The binder covered a patch of strands and loops on the tRNA-binding domain of methionine–tRNA ligase from Enterococcus faecalis. This surface was rich in lysine and arginine, mixed with amides, a few acids and exposed nonpolar side chains. The binder was an antibody Fv. All structures and outcomes here were computed, not measured, so binding is only predicted.

Target: DFDKVELKVAEVIDCKKVKGADKLLQFRLDAGDENHRQILSGIAEFYPDPAALIGKKVVIVANLKPRKMRGQISQGMILSAESPEGKLQIVEAPKEMPNGAGIA

Starting Fv: VH: EVQLVESGGGLVQPGGSLRLSCAASGFTFSDNIMHWVRQAPGKGLEWVSAIDEDGSDTYYADSVKGRFTISRDNSKNTLYLQMNSLRAEDTAVYYCAREYVNPKRRRMFIDVWGQGTLVTVSS VL: DIQMTQSPSSLSASVGDRVTITCQASQDIYTFLNWYQQKPGKAPKLLIYDASKLQTGVPSRFSGSGSGTDFTFTISSLQPEDIATYYCQQDLIFPFTFGQGTKVEIK

Structure prediction before any mutation:
């Protein structure tokens, strides 16, 4: 059996490029948990100013097994939409939605 | 019971080589990132190397990069450290350590250590 | 690399005393901070993970707090069996790094 995918609203608290891994962004997220999460995402080329993402509400896969990426822990996945032409944008939730809200 | 047992330590001259082994039991070895951590006599702990679950990614402290090689054999539940071009400053107790995955808290942390094996590099 | 600075390097306290050890990271490590106890001649033992979470089987007199760069480890009532060296360790990014250790003794 596959585990059910849990989607949650999370707020970007901080976002920066990963030194030595020019395609990775490091996200610090408030997903309504006791502590903030770190998620690594390979979308740096589409967001040359990562600080512009701070404060946005994003959608994460919240129940993934943690893994290491380039020696750092990643505690989920940030959902993105990609066009057929290869343009990518992060999926955003309404800004009024509370952190940790579930998505059906 | 989770157990890690290191072996292969001993006395070696500078420039020599040793291969350390760590036998794992009581858990699914292939599910865990494994580490080597060392402690020179009377000193603190120093991280040496890590290897991911299937062995495809390896990581090294700058002090050992190019001289040490971490590997694993998941069919034998064994972690290895090949140490070449040994120096006096490599003298230490070498610990094998498991990085546990807590799925509820989505956290990974070293939770179990072996008892260590002593490597002495001396003329 | 993330440098971990631990203080004090040693301390003496009486049985029943509250003991506090601090650890400072050279950059923000969120709550990716563990505390280990090492008795002479033994391997380190995990006490606290994720800055404040008590490992299974560890007595409740041990606790941790903090986030970001400043972390505190506390023994609420020191016991004779708590004589050991204590280490903080960050596990946000490789290389994992440890504080220099704090040796705790009974006076």
């Amino acid at each position: 059996d596959f585990d059910k995918v849990e989607l949650k609203v999370a707020e970007v608290i901080d976002c920066k490029k990963v030194k030595g891994a020019d395609k990775l962004l490091q996200f610090r997220l408030d997903a309504g948990d006791e502590n903030h999460r770190q998620i690594l995402s390979g979308i740096a080329e589409f967001y040359p100013d990562p600080a512009a993402l701070i404060g946005k509400k994003v959608v994460i896969v919240a129940n993934l097994k943690p893994r290491k990426m380039r020696g750092q822990i990643s505690q989920g996945m940030i959902l993105s939409a990609e066009s057929p032409e290869g343009k990518l944008q992060i999926v955003e939730a309404p800004k009024e939605m509370p952190n940790g809200a579930g998505i059906a | 019971e989770v157990q890690l047992v290191e072996s292969g330590g001993g006395l070696v001259q500078p420039g020599g080589s040793l291969r350390l082994s760590c036998a794992a039991s009581g858990f699914t070895f292939s599910d865990n990132i494994m580490h080597w951590v060392r402690q020179a006599p009377g000193k603190g702990l120093e991280w040496v190397s890590a290897i991911d679950e299937d062995g495809s990614d390896t990581y090294y402290a700058d002090s050992v990069k190019g001289r040490f090689t971490i590997s694993r054999d998941n069919s034998k539940n064994t972690l290895y450290l090949q140490m070449n071009s040994l120096r006096a400053e490599d003298t230490a107790v070498y610990y094998c350590a498991r990085e546990y995955v807590n799925p509820k808290r989505r956290r990974m942390f070293i939770d179990v250590w072996g008892q260590g094996t002593l490597v002495t590099v001396s003329s | 690399d993330i440098q971990m600075t631990q203080s004090p390097s040693s301390l003496s306290a009486s049985v029943g005393d509250r003991v506090t050890i601090t650890c400072q990271a050279s950059q923000d490590i969120y709550t990716f901070l563990n505390w280990y106890q090492q008795k002479p001649g033994k391997a380190p033992k995990l006490l606290i993970y994720d800055a404040s979470k008590l490992q299974t089987g560890v007595p409740s007199r041990f606790s941790g707090s903090g986030s970001g760069t400043d972390f505190t480890f506390t023994i609420s009532s020191l016991q004779p069996e708590d004589i050991a060296t204590y280490y903080c360790q960050q596990d946000l990014i490789f290389p994992f790094t440890f504080g220099q250790g704090t040796k705790v003794e009974i006076k």

Heavy- and light-chain residues carry the prefixes H: and L:, and target residues have none. Numbering is sequential along each chain.

At the start, H:E99 formed a salt bridge with K68, against which H:I33 also rested, and CDR-H3 lay over the stretch from K65 to K68. In the light chain, L:D28 paired with R28, L:K53 paired with E34, and CDR-L3 met G71 and Q72. Each mutant was compared with the parent sequence, meaning the best design up to that point.

## L:I93L

The L:I93L mutant came out behind in the prediction. This CDR-L3 residue lay against Q72 as either isoleucine or leucine, so the contacts did not explain the loss.

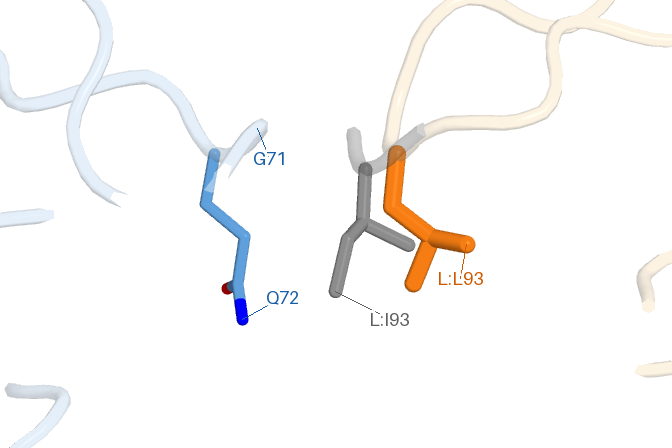
L:I93L beside G71 and Q72, with the old side chain in gray, the new one in orange and target residues in blue. The close-ups each come from a single predicted structure, whose polar contacts are dashed; the description keeps to bonds found in a majority of the models.

## L:L92S

With L:L92S, the modelled interface deteriorated. Leucine had grazed Q38, G71, Q72 and I73, whereas the shorter serine no longer reached Q38. Nearby, L:Y30 gained a hydrogen bond to the H36 backbone, and L:F94 replaced H:M108 against K68. Serine may have been too small for this spot.

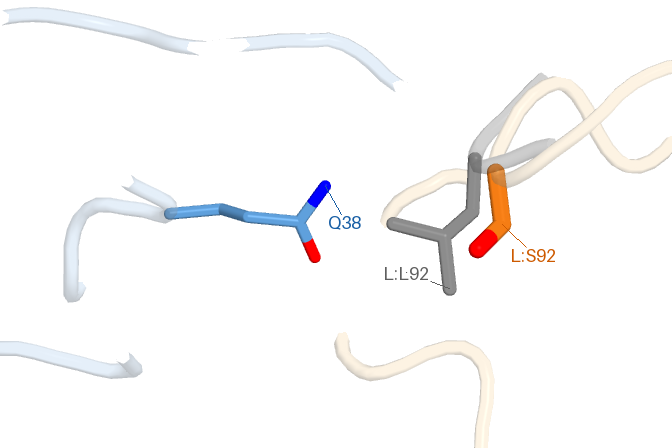
L:L92S shown with Q38.

## H:R107K and L:L92T

Combining H:R107K with L:L92T was computed to be strongly unfavorable. The arginine had lightly touched P66, I73 and Q75, and the leucine's contacts were equally slight. The mutant could not be placed reliably on the target, and neither mutation could be blamed alone.

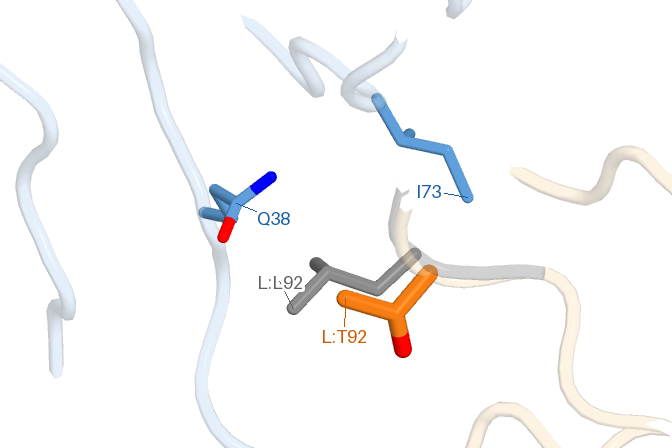
L:L92T shown with Q38 and I73.

## H:V101L

Predicted affinity was much lower for H:V101L. In CDR-H3, valine had nestled against K65 and P66, but with leucine no dependable binding geometry emerged. The site may have needed a compact, β-branched side chain, with little room for a longer one.

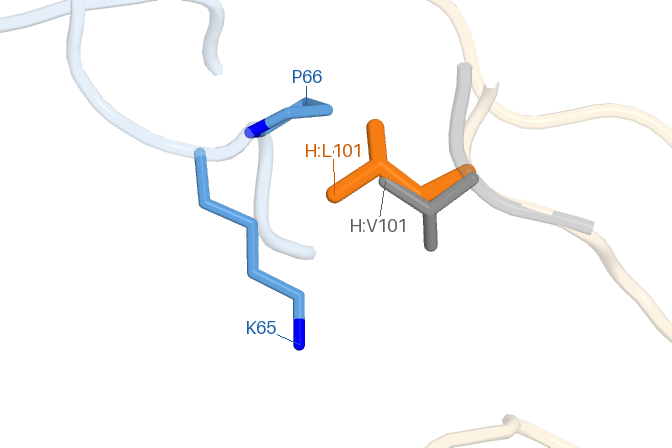
H:V101L near K65 and P66, with the mutant laid onto the parent's pose.

## L:Y30M and L:L92Q

The mutant carrying L:Y30M and L:L92Q was predicted to bind more tightly and became the parent sequence. In CDR-L1, tyrosine had leaned on R28, while methionine spread across R28, H36, R37 and Q38. Glutamine turned leucine's marginal contact with Q38 into a hydrogen bond, and L:F94 also reached K68. A flexible chain and a long amide plausibly suited this polar strand surface, although this mutant could not divide the credit between them.

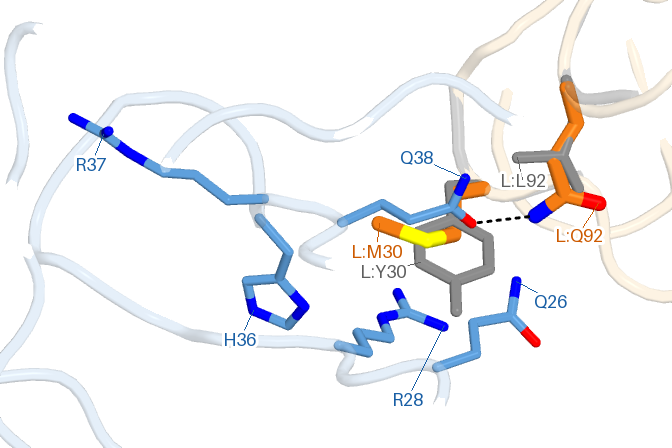
L:Y30M and L:L92Q among Q26, R28, H36, R37 and Q38.

## H:R105T

The modelled interface improved with H:R105T, which was carried forward. Arginine had found no lasting partner on the target, and threonine only brushed Q75. Elsewhere, K65 gained a salt bridge with H:E53 and a hydrogen bond with the H:D31 backbone, and H:R106 settled against P66. The contacts of H:M108 with R67 and of L:F32 with Q75 were lost. The benefit was probably indirect, perhaps from removing an unpaired positive charge near a basic surface.

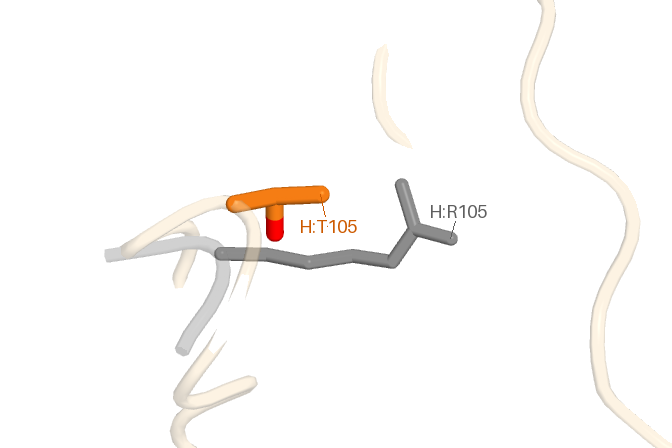
H:R105T, with no target residue close enough to be drawn.

## L:I93M

L:I93M left predicted affinity about the same, and isoleucine was retained. Methionine lay against Q72 just as isoleucine had. Since leucine had kept this contact too yet fared worse, touching Q72 did not by itself account for the position's preferences.

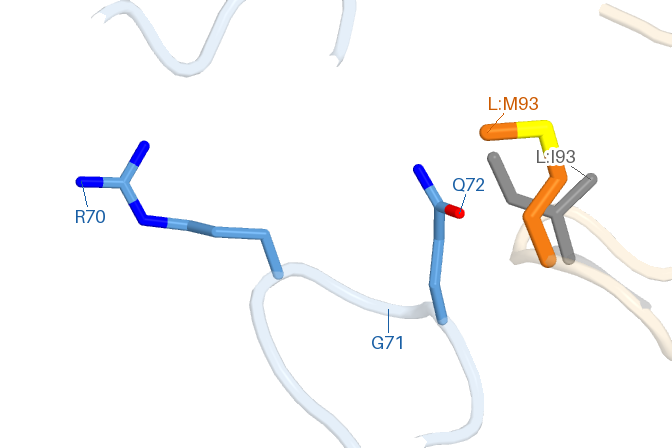
L:I93M beside R70, G71 and Q72.

## L:D28N and L:F94N

Together, L:D28N and L:F94N came out far behind in the prediction. Neutralizing L:D28 reduced its salt bridge with R28 to a glancing contact. Asparagine at L:94 still lay against G71 and kept the main-chain hydrogen bond to it, but lost the phenyl ring's contact with K68. Either loss, or both, could have caused the decline.

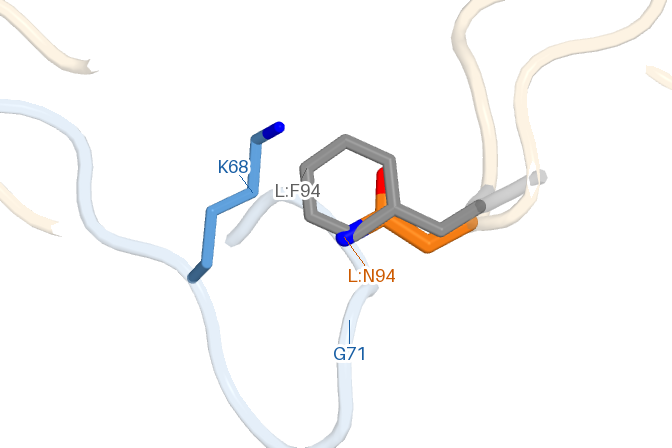
L:F94N shown with K68 and G71.

## L:M30Y

The reversion L:M30Y was predicted to bind more weakly. Tyrosine kept R28 and hydrogen-bonded to K16, but gave up methionine's close fit with H36 and Q38. The L:D28 salt bridge and the contact of L:T31 with N35 disappeared, and H:R107 approached the like-charged R28. New hydrogen bonds from H:R106 to the L64 backbone and from L:Q92 to Q72 evidently did not compensate. Because L:Q92 remained, this mutant showed that methionine had value of its own.

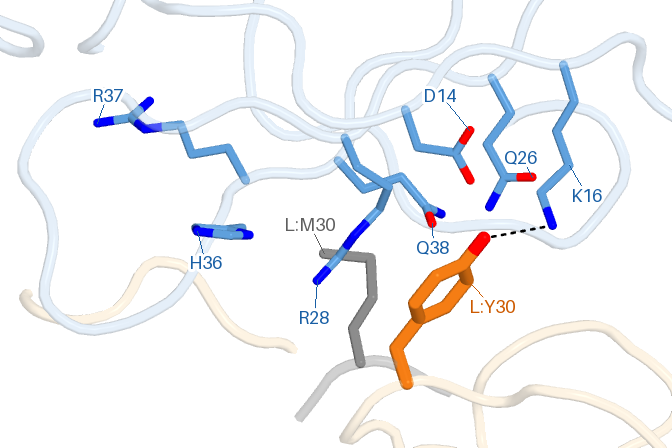
L:M30Y among D14, K16, Q26, R28, H36, R37 and Q38.

## L:M30S

L:M30S was computed to be unfavorable. Where methionine had covered R28, H36 and Q38, serine only skimmed R28. Along with the tyrosine result, this suggested that the site called for both reach and flexibility.

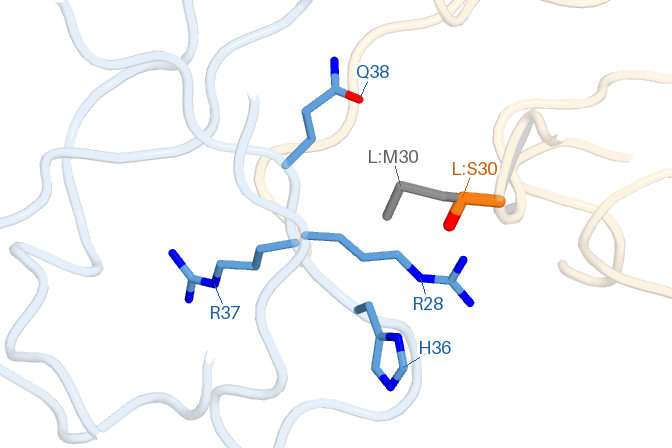
L:M30S shown with R28, H36, R37 and Q38.

## H:Y59G and L:M30L

With H:Y59G and L:M30L, the modelled interface deteriorated sharply. Glycine in CDR-H2 removed tyrosine's light contacts with K68 and G71. Leucine held on to R28 but, like tyrosine and serine, lacked the fit with H36 and Q38, while L:F32 regained Q75. The branched side chain may have fitted poorly, and glycine may have loosened its loop, but their effects could not be separated.

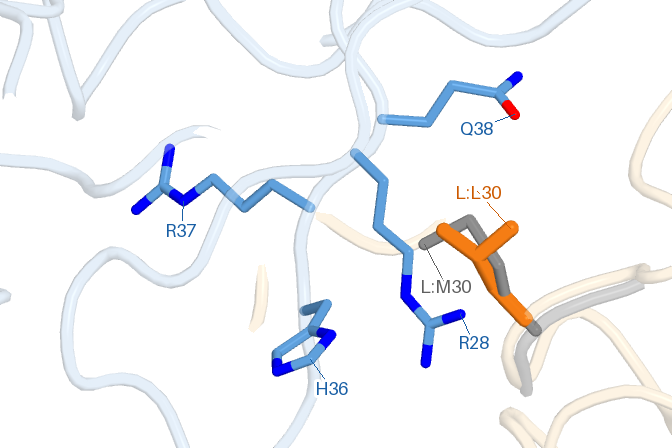
L:M30L shown with R28, H36, R37 and Q38.

## L:F94S

Predicted affinity was lower with L:F94S. Serine preserved the main-chain hydrogen bond to G71 but lost the ring's packing against G71 and K68. H:M108 also left K68, although L:F96 moved against it, L:F32 reached Q75 and L:Q92 formed a main-chain bond with I73. As with asparagine, the backbone bond survived, which suggested that the ring contributed separately, probably by covering the aliphatic part of K68.

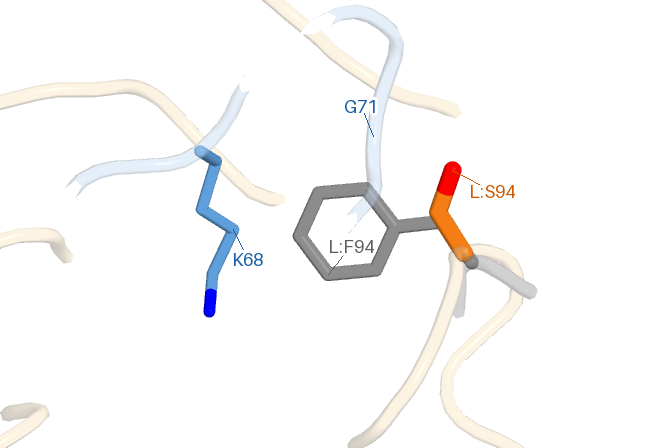
L:F94S shown with K68 and G71.

## H:M108P

H:M108P came out ahead in the prediction and gave the new parent sequence. Proline kept methionine's contacts with P66 and I73 but not K68. Along the same loop, H:K104 gained a salt bridge with D33 and a backbone hydrogen bond to R37, and H:T105 came to rest against D33. The hydrogen bonds of H:D31 to K65 and of H:R107 to H36 were lost, as was the contact of H:R106 with P66. Proline restricts the backbone, so it may have held CDR-H3 in a shape that reached D33.

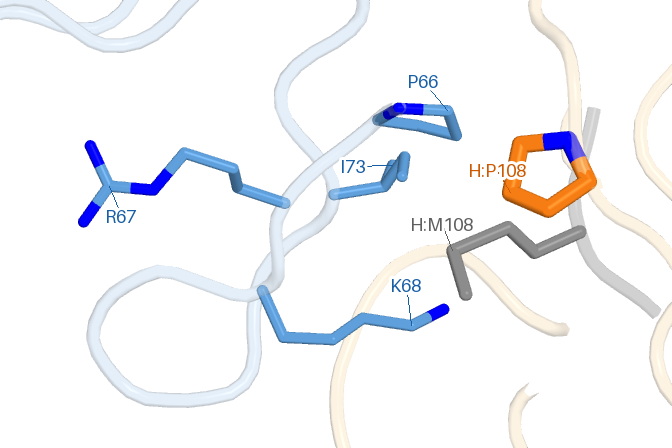
H:M108P among P66, R67, K68 and I73.

## H:D57E

The modelled interface was essentially unchanged by H:D57E, and the mutation was not kept. Neither acid at this CDR-H2 position engaged the target consistently, so the extra methylene apparently had nothing to reach.

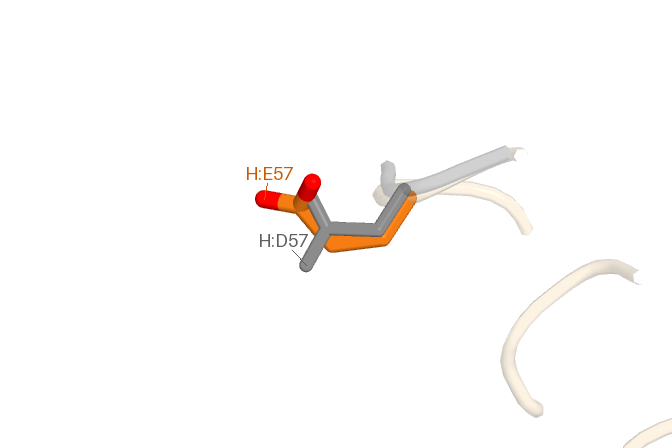
H:D57E, with no target residue near enough to appear.

## H:D31E and H:D57E

The pair H:D31E and H:D57E was computed to be roughly neutral, and the parent sequence stood. In CDR-H1, aspartate had no regular partner, and glutamate just reached K65 without forming a salt bridge. H:E57 again stayed clear of the target.

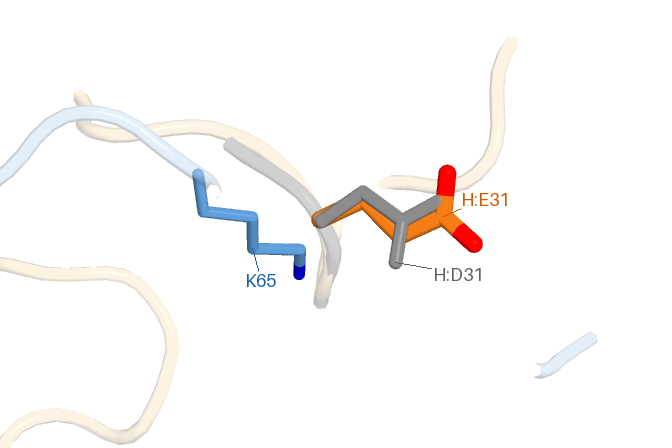
H:D31E shown with K65.

## L:D28I

The L:D28I mutant was predicted to bind far more weakly. In this parent the aspartate only grazed R28, yet with isoleucine the complex could not be modelled with confidence. So slight a contact did not explain so large a loss. Both mutants lacking this acid fared badly, however, so its charge may have mattered near the basic strands even without a salt bridge.

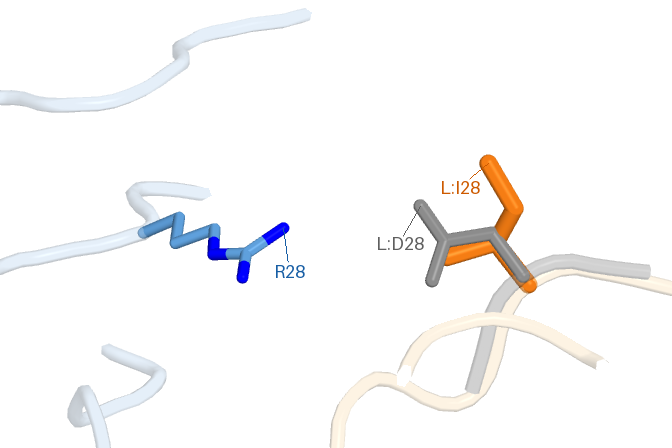
L:D28I near R28, with the mutant laid onto the parent's pose.

## What the predictions favored

The best design carried H:R105T, H:M108P, L:Y30M and L:L92Q. Its interface was modelled with confidence, and it came out far ahead of the starting Fv in the prediction.

Final Fv: VH: EVQLVESGGGLVQPGGSLRLSCAASGFTFSDNIMHWVRQAPGKGLEWVSAIDEDGSDTYYADSVKGRFTISRDNSKNTLYLQMNSLRAEDTAVYYCAREYVNPKTRRPFIDVWGQGTLVTVSS VL: DIQMTQSPSSLSASVGDRVTITCQASQDIMTFLNWYQQKPGKAPKLLIYDASKLQTGVPSRFSGSGSGTDFTFTISSLQPEDIATYYCQQDQIFPFTFGQGTKVEIK

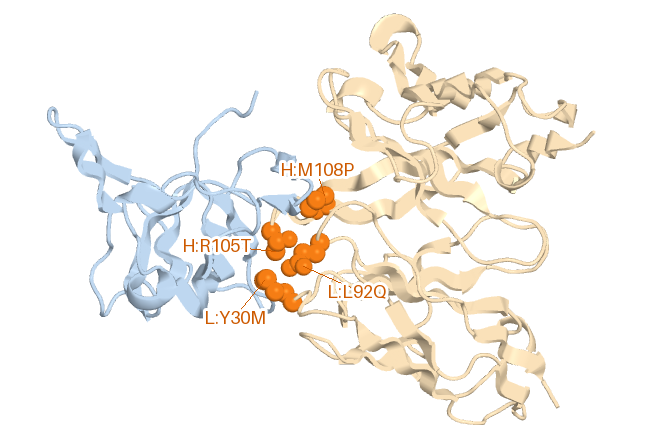
The final complex, with the target in pale blue, the binder in pale orange and side chains differing from the start as orange spheres.

On the light chain, the predictions favored flexible methionine at L:30 across R28, H36 and Q38, accompanied by glutamine at L:92 bonding to Q38. They also favored an acid at L:28, a phenyl ring at L:94 against K68 and G71, and isoleucine or methionine at L:93. On the heavy chain, they favored compact residues: valine at H:101 and proline at H:108 against P66, and neutral threonine at H:105.

Salt bridges joined H:E99 to K68, H:K104 to D33 and L:K53 to E34, and L:D50 hydrogen-bonded to N35, although none of these binder residues was tested by mutation. Lengthening the outlying acids at H:31 and H:57 brought no predicted gain. The changes to avoid, by these predictions, were serine at L:30, L:92 or L:94, tyrosine at L:30, leucine at L:93 and, above all, leucine at H:101 or a hydrophobic replacement for the acid at L:28.